# Designing a minibinder against Gll4341

An arginine with acidic neighbors stands out on the strands of the Gll4341 protein from Gloeobacterales, the target here, whose sequence may represent a single domain. The binder is a helical chain of 65 residues.

Target sequence: MNRKRLSHLHKQLQKLAAYGPDWDGYGAAPVSGLALAAAEQFLQSEWLDGIASVYRPAIEPLHSGGLRIDWATTDPEAEDDAYVEVTIDAQGQIHWLAVLGEDTLQLDATVEEAAVRTAETLKT

Starting binder: SYYIVRRKIRQLFIAFYYNNNPEDFEEALERIEELLESLDPEDREELEKEVEEDLGRFRYRFEKR

The predicted pose of the binder on its target:
């Protein structure tokens, strides 16, 4: 993943840090400091430099005070694609999910495990 | 299957995240509905709960711009 995309994700993470209570209009918790810290540590991993440019990242707050970072191709005609989803709860715990064709892999992960597996899945 | 459909729906949301075009959002909603209809009722109900959260976030972000 190139430095421009990393910079964009860091800026989006800063925006999430500014979300107050009830940011979704339905009683959402603010994104917790533990989730923000885990996401920051995850985004600093050098492993993410290996993510192929066809996979575009997004970062979103979760109603429960966590956040999600995911990668997918944006071309609906892509034949050979993967999807990775990193979910960080309000306690900073990470759930890693990948979809590779018809196969699915999930695990609870450390920051380093999530970064390594994301890079390995999305390098091409 | 459930995870294949989930991936396709996430592809639409991520494409819209970068595009931010209202007309593309309505087309994405139609496509999402078609994808959900391809699932059996139990998988559809489960995935619809996650999609509704994602739609709420997009509507909030999009309408506040």
């Amino acid at each position: 993943m190139n430095r421009k995309r990393l910079s964009h994700l860091h800026k989006q993470l800063q925006k999430l840090a500014a979300y107050g209570p009830d940011w979704d209009g339905y009683g959402a918790a603010p994104v917790s400091g533990l989730a923000l810290a885990a996401a920051e540590q995850f985004l600093q991993s050098e492993w993410l430099d290996g993510i192929a440019s066809v996979y575009r990242p997004a970062i979103e707050p979760l109603h429960s005070g966590g956040l999600r970072i995911d990668w997918a191709t944006t071309d609906p005609e892509a034949e050979d694609d993967a999807y990775v989803e990193v979910t960080i709860d309000a306690q900073g715990q990470i759930h890693w999910l990948a979809v590779l064709g018809e196969d699915t892999l999930q695990l609870d992960a450390t920051v380093e495990e999530a970064a390594v597996r994301t890079a390995e899945t999305l390098k091409t | 299957s459930y995870y294949i459909v989930r991936r396709k729906i996430r592809q639409l949301f991520i494409a819209f995240y970068y595009n931010n075009n209202p007309e593309d959002f309505e087309e994405a909603l139609e496509r999402i509905e078609e994808l959900l209809e391809s699932l059996d009722p139990e998988d559809r109900e489960e995935l619809e709960k996650e999609v509704e959260e994602d739609l709420g976030r997009f509507r909030y972000r999009f309408e506040k711009r």

All structures, and every gain, loss or tie described here, are computational estimates rather than measurements. Each mutant is made from and compared with the parent, the best design up to that point. Substitutions are always in the binder.

## 1. F16V

Binder Phe16, in helix 1, has no lasting contact with the target. True or false: F16V is predicted to outperform the parent.

Result: False, the two roughly tie, and the parent stays. Val16 makes no lasting contact either, so the aromatic ring seems dispensable here.

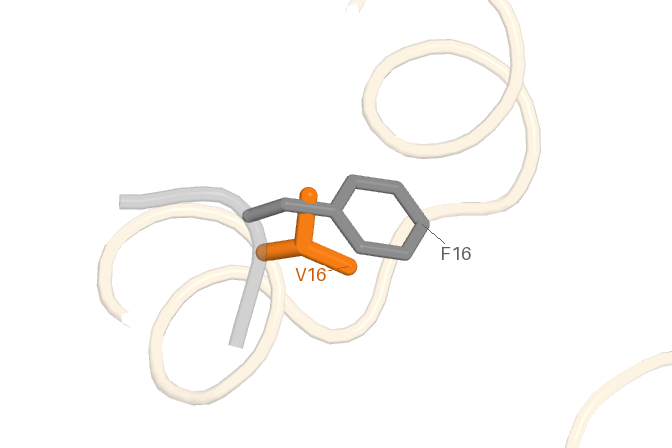
F16V, with no target residue near enough to draw; close-ups show the old side chain in gray, the new in orange and target residues in blue. These views use one predicted model apiece and draw its polar contacts as dashes; a bond that most other predictions lack is treated as absent in the text.

## 2. Y60I

Binder Tyr60, in helix 3, rests against target Trp23 and hydrogen-bonds to its backbone. Does Y60I reduce predicted binding?

Result: No, predicted binding holds, and the parent is kept. Ile60 cannot make the hydrogen bond and leans on target Asp24 instead, suggesting that this loop accepts different kinds of contact.

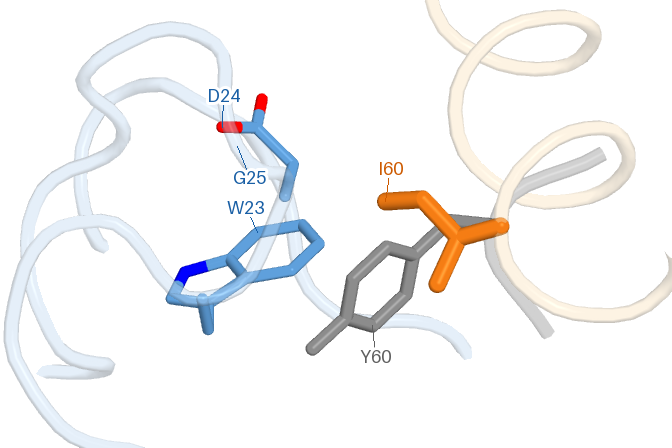
Y60I with target Trp23, Asp24 and Gly25.

## 3. R6L + I14V

In helix 1, binder Arg6 forms a salt bridge with target Glu85, close to the like charge of target Arg68. Binder Ile14 nestles against target Arg56, Asp70, Trp71 and Ala72. Does R6L + I14V damage the modelled interface?

Result: Yes, binding is expected to suffer, and the pair is dropped. The mutant cannot be placed reliably on the target. Leucine removes a charge and valine shortens a well-surrounded side chain; either could be responsible.

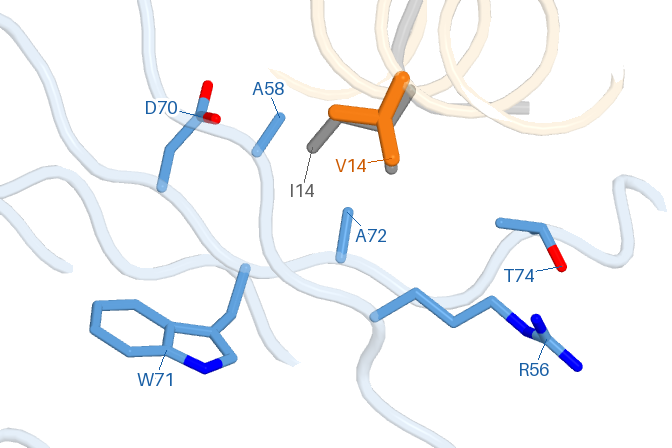
The I14V substitution with target Arg56, Asp70, Trp71 and Ala72.

## 4. I14Q

Binder Ile14 changes alone this time, at the patch around target Trp71 and Ala72. If the binder carried I14Q, would its predicted binding get stronger?

Result: No, it is predicted to weaken, so isoleucine stays. No dependable binding arrangement emerges. A polar amide is probably a poor replacement for a branched hydrocarbon in such close quarters.

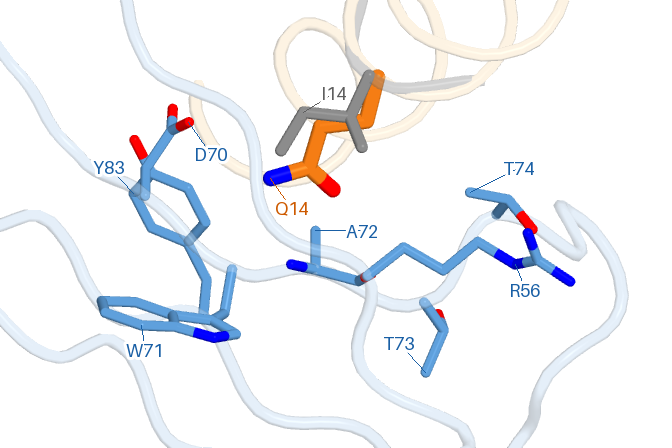
I14Q with target Arg56, Asp70, Trp71 and Ala72.

## 5. Y18R

Binder Tyr18, in helix 1, lies against target Arg56 and Pro57 and hydrogen-bonds to the proline's backbone. Does Y18R reduce predicted affinity?

Result: Yes, computed affinity falls, and the substitution is discarded. The mutant's position on the target is uncertain. Arginine plausibly loses the ring's broad contact while bringing positive charge toward target Arg56.

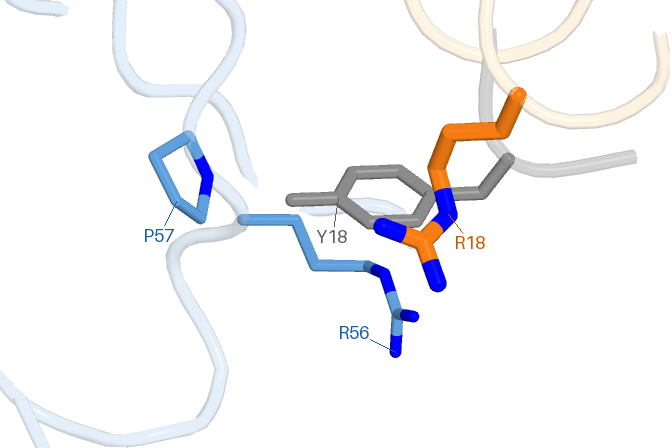
Y18R with target Arg56 and Pro57.

## 6. Y3K + R6L

Binder Tyr3, early in helix 1, covers target Leu97 and Thr104 and hydrogen-bonds to target Gln106. Binder Arg6 pairs with target Glu85. Is the binder predicted to bind better with Y3K + R6L?

Result: No, the prediction is worse, and the parent stands. With no trustworthy model of the complex, the lost ring and the lost salt bridge are both possible causes.

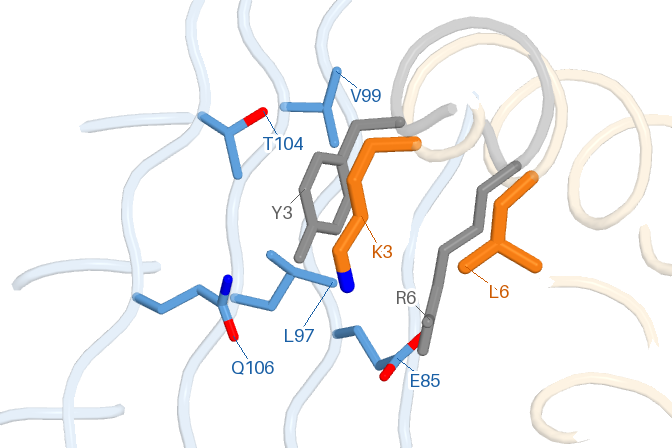
Y3K + R6L with target Glu85, Leu97, Thr104 and Gln106.

## 7. I4L

Binder Ile4, in helix 1, contacts Glu102 on a target loop. True or false: I4L is predicted to outperform the parent.

Result: False, they come out about level, and Ile4 remains. Leu4 only grazes target Gly101 and Glu102. The exact shape of this side chain appears to matter little.

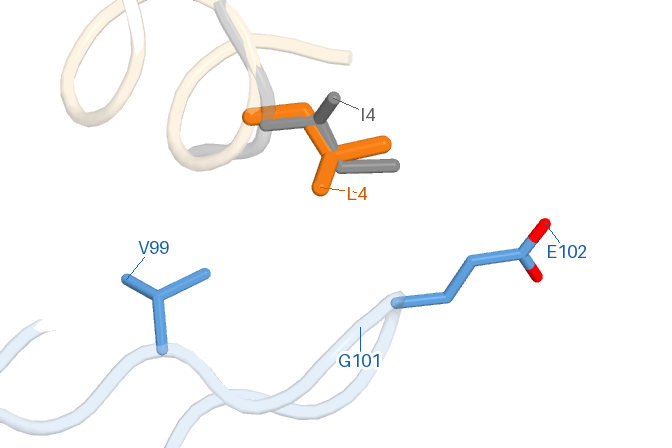
I4L with target Val99, Gly101 and Glu102.

## 8. F58R

Binder Phe58, in helix 3, just brushes target Glu60. Does F58R reduce predicted binding?

Result: Yes, predicted binding drops, and phenylalanine is retained. The mutant has no reliable placement, although a nearby glutamate might seem to favor arginine. So faint a contact does not explain the loss; the ring may instead support the binder's own fold.

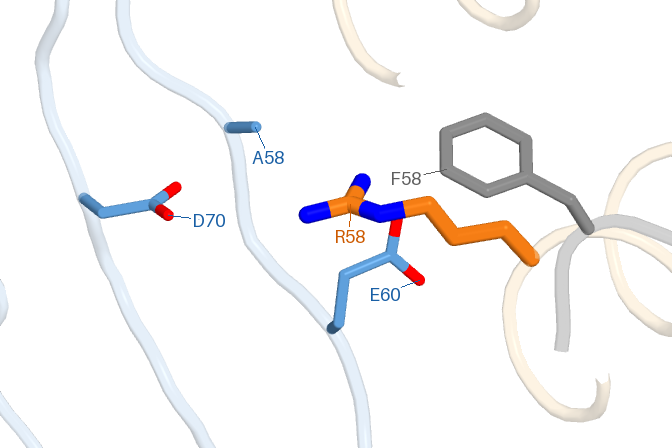
F58R with target Ala58, Glu60 and Asp70.

## 9. R6S

Binder Arg6, the partner of target Glu85, now changes by itself. Does R6S damage the modelled interface?

Result: Yes, binding is expected to suffer, so Arg6 stays. The complex cannot be modelled with confidence. Serine has neither the reach nor the charge for the salt bridge, which apparently outweighs any repulsion from target Arg68. Both R6L mutants fit that reading.

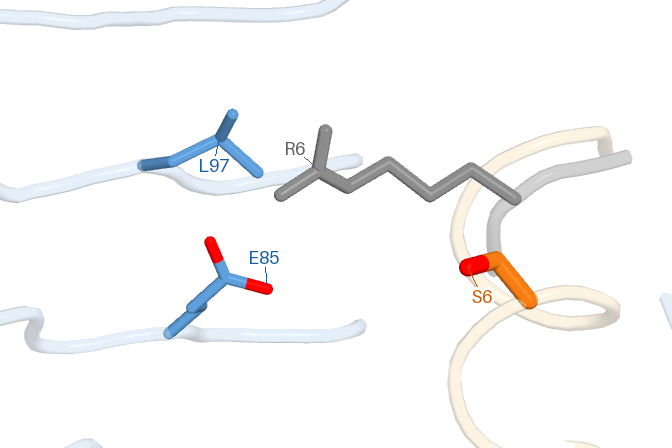
R6S with target Glu85 and Leu97.

## 10. E52F

Binder Glu52, in helix 3, has no persistent target contact. If the binder carried E52F, would its predicted binding get stronger?

Result: Yes, it is predicted to strengthen, and this mutant becomes the parent. Phe52 has no persistent contact in this model either. Hydrogen bonds appear from binder Tyr17 to target His8, and from binder Arg7 and Gln11 to the backbones of target Asp81 and Thr73. The benefit may be indirect, perhaps from removing negative charge near an acidic target, but the contacts leave the cause open.

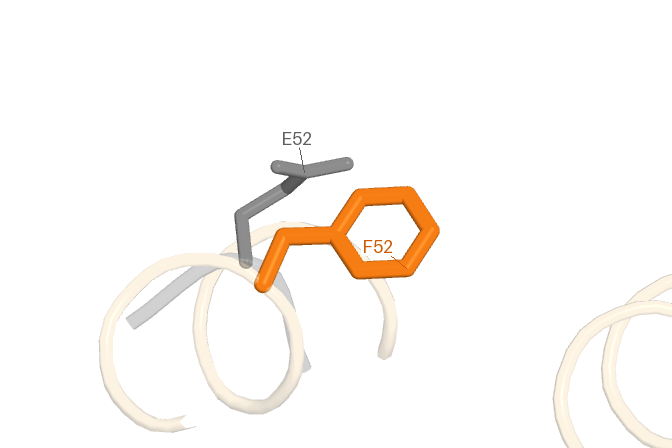
E52F, with no target residue near enough to draw.

## 11. R10Y + Q11I

In helix 1, binder Arg10 forms salt bridges with target Glu60 and Asp70 and lies against target Tyr83, near target Arg68. Binder Gln11 hydrogen-bonds to the backbone of target Thr73. Does R10Y + Q11I reduce predicted affinity?

Result: Yes, computed affinity falls sharply, and the pair is rejected. No credible arrangement is found. Tyrosine cannot form the salt bridges, and isoleucine's side chain cannot hydrogen-bond. Both losses probably matter, though their shares are unknown.

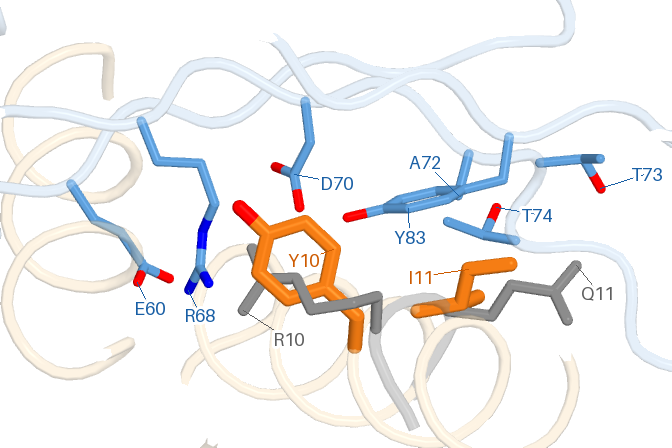
R10Y + Q11I with target Glu60, Asp70, Thr73 and Tyr83.

## 12. Y60H

In the current parent, binder Tyr60 only skims target Asp24. Is the binder predicted to bind better with Y60H?

Result: No, the prediction is about the same, and the parent is unchanged. His60 hydrogen-bonds to the backbone of target Trp23. As Y60I also suggests, that bond seems to be worth little.

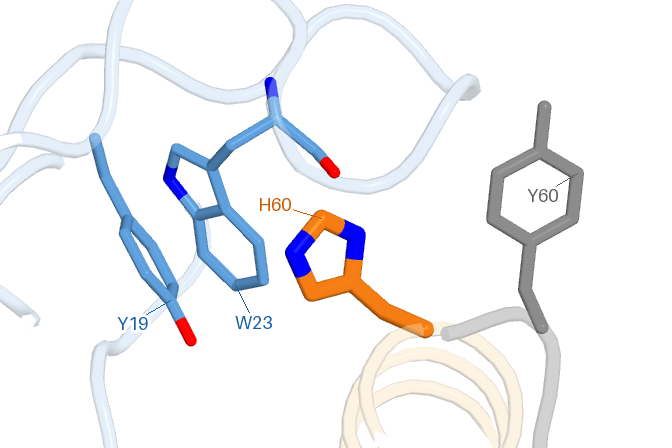
Y60H with target Tyr19 and Trp23.

## 13. Q11K + R57A

Binder Gln11 bonds to the backbone of target Thr73, while binder Arg57, in helix 3, leans on target Trp23. True or false: Q11K + R57A is predicted to outperform the parent.

Result: True, by a large margin, and this mutant is the new parent. Lys11 forms a salt bridge with target Asp81 and hydrogen-bonds to the backbones of target Asp75 and Ala78. Ala57 fits against target Trp23 and Pro61.

Lysine's positive amino group suits an acidic loop offering backbone carbonyls. Alanine may let helix 3 sit closer, and it removes a charge that lies near target Arg68 in the starting design. Neither substitution is tested alone, so the credit belongs to the pair.

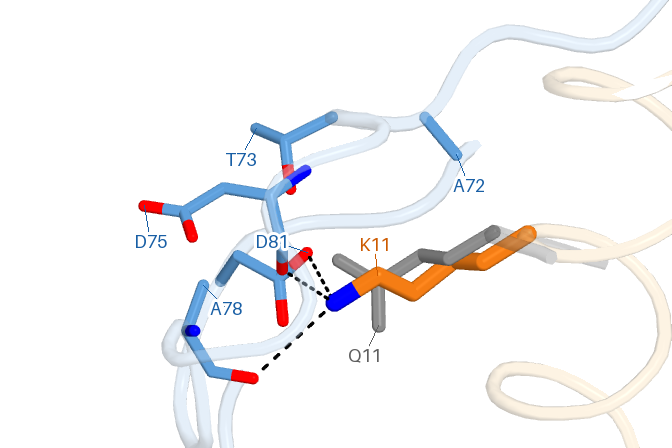
The Q11K substitution with target Thr73, Asp75, Ala78 and Asp81.

## 14. Y3G + Y17L

Binder Tyr3 still contacts target Leu97, Thr104 and Gln106. Binder Tyr17, farther along helix 1, rests on target Ala58. Does Y3G + Y17L reduce predicted binding?

Result: Yes, predicted binding declines, and both tyrosines stay. Gly3 makes only glancing contact with target Val99 and Thr104, as does Leu17 with target Ala58 and Glu60. Thinner coverage of the strands is a likely cause, and glycine may also loosen the helix, but the two substitutions cannot be separated.

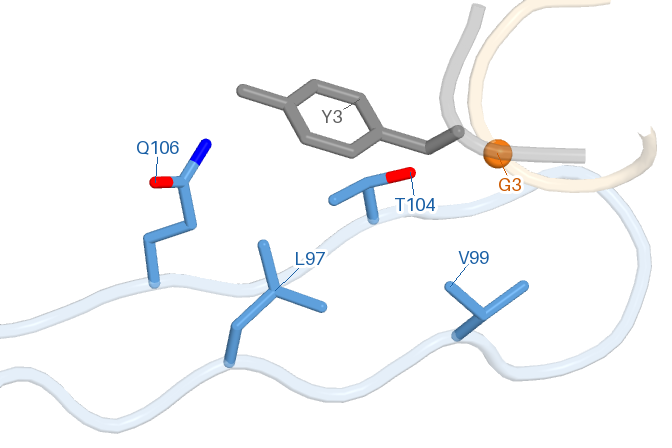
The Y3G substitution with target Leu97, Val99, Thr104 and Gln106.

## 15. R7K

Binder Arg7, in helix 1, lies across target Tyr83 and Val99 and hydrogen-bonds to the backbones of target Glu79, Asp81 and Gly101. Does R7K damage the modelled interface?

Result: No, it is expected to benefit binding, and it is carried forward. Lys7 keeps the contacts with target Tyr83, Val99 and the Asp81 backbone, and forms a salt bridge with Asp81 that the parent's arginine lacks. The shorter side chain may position its charge better, making up for the lost backbone bonds.

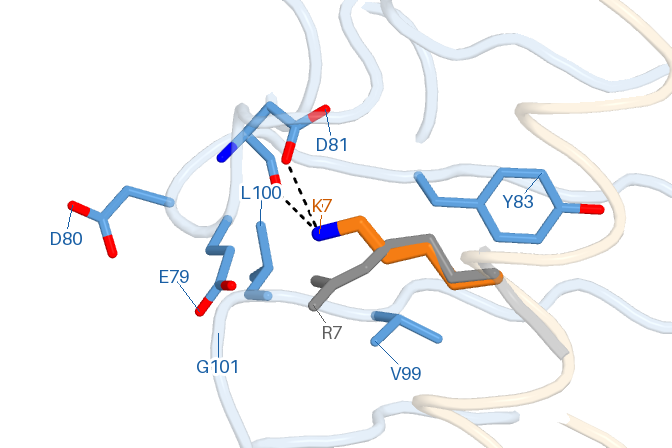
R7K with target Glu79, Asp81, Tyr83, Val99 and Gly101.

## 16. F13E

Binder Phe13, in helix 1, has no regular contact with the target. If the binder carried F13E, would its predicted binding get stronger?

Result: No, it is predicted to weaken, and Phe13 is kept. Glu13 has no regular contact either, but binder Lys11 loses a hydrogen bond to target Thr73. The cause is unclear; glutamate may disturb the binder's fold or add unwelcome negative charge.

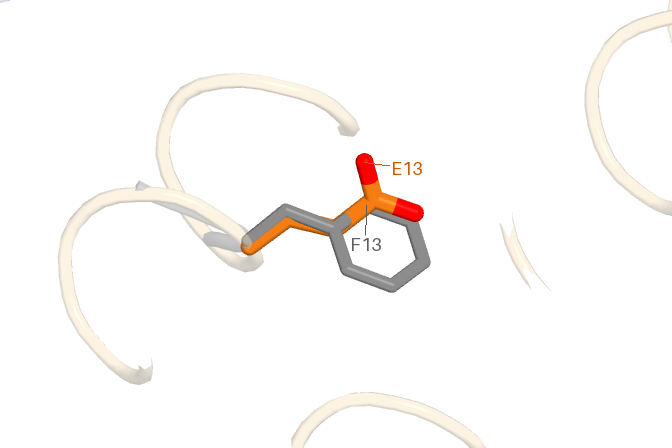
F13E, with no target residue near enough to draw.

## 17. D54M

Binder Asp54, in helix 3, forms a salt bridge with target Arg68. Does D54M reduce predicted affinity?

Result: No, computed affinity rises, and the substitution is adopted. Met54 lies against target Arg68. Target Glu60 loses a salt bridge with binder Arg61, but gains one with binder Arg10 and a hydrogen bond with binder Tyr17. Methionine may suit the arginine's hydrocarbon stem, while acids already on the target could make aspartate's charge unnecessary.

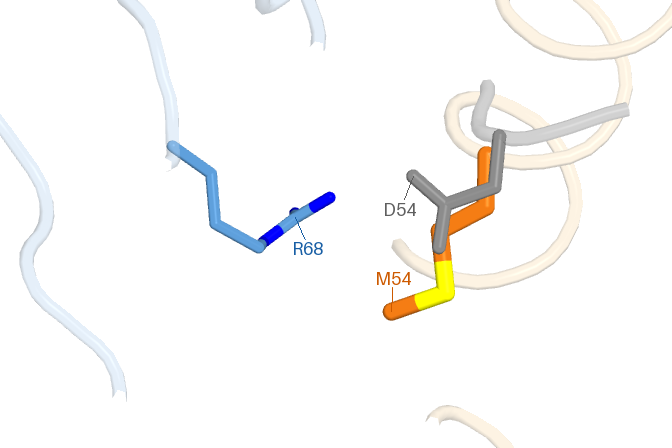
D54M with target Arg68.

## The final design

The best design carries R7K + Q11K + E52F + D54M + R57A. It is predicted to bind far better than the starting binder, with a confidently modelled interface in which binder Phe52 now touches target Tyr26.

Final binder: SYYIVRKKIRKLFIAFYYNNNPEDFEEALERIEELLESLDPEDREELEKEVFEMLGAFRYRFEKR

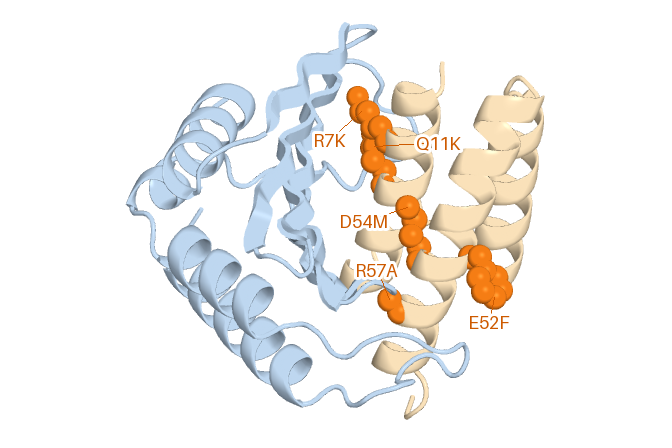
The final complex, with the target in pale blue, the binder in pale orange and side chains that differ from the start as orange spheres.

## What this target wants

The predictions favor an interface carried by helix 1, with positive side chains facing the target's acids: arginine at binder position 6 for Glu85, arginine at 10 for Glu60 and Asp70, and lysines at 7 and 11 for Asp81 and its loop. They also favor binder Ile14 and Tyr18 beside target Arg56, and tyrosines at 3 and 17 over the strands. The evidence for positions 3, 10, 11 and 17 comes only from paired substitutions.

On helix 3, they favor uncharged side chains at binder positions 52, 54 and 57: phenylalanine near target Tyr26, methionine against target Arg68, and alanine against target Trp23 and Pro61, the last tested only alongside Q11K. Binder positions 4, 16 and 60 tolerate the substitutions tried.

The predictions argue against removing the binder's charge at 6, or at 10 together with the polar group at 11, and against glutamine at 14 or arginine at 18. They also disfavor charged replacements for binder Phe13 and Phe58, even though those rings make little or no contact with the target.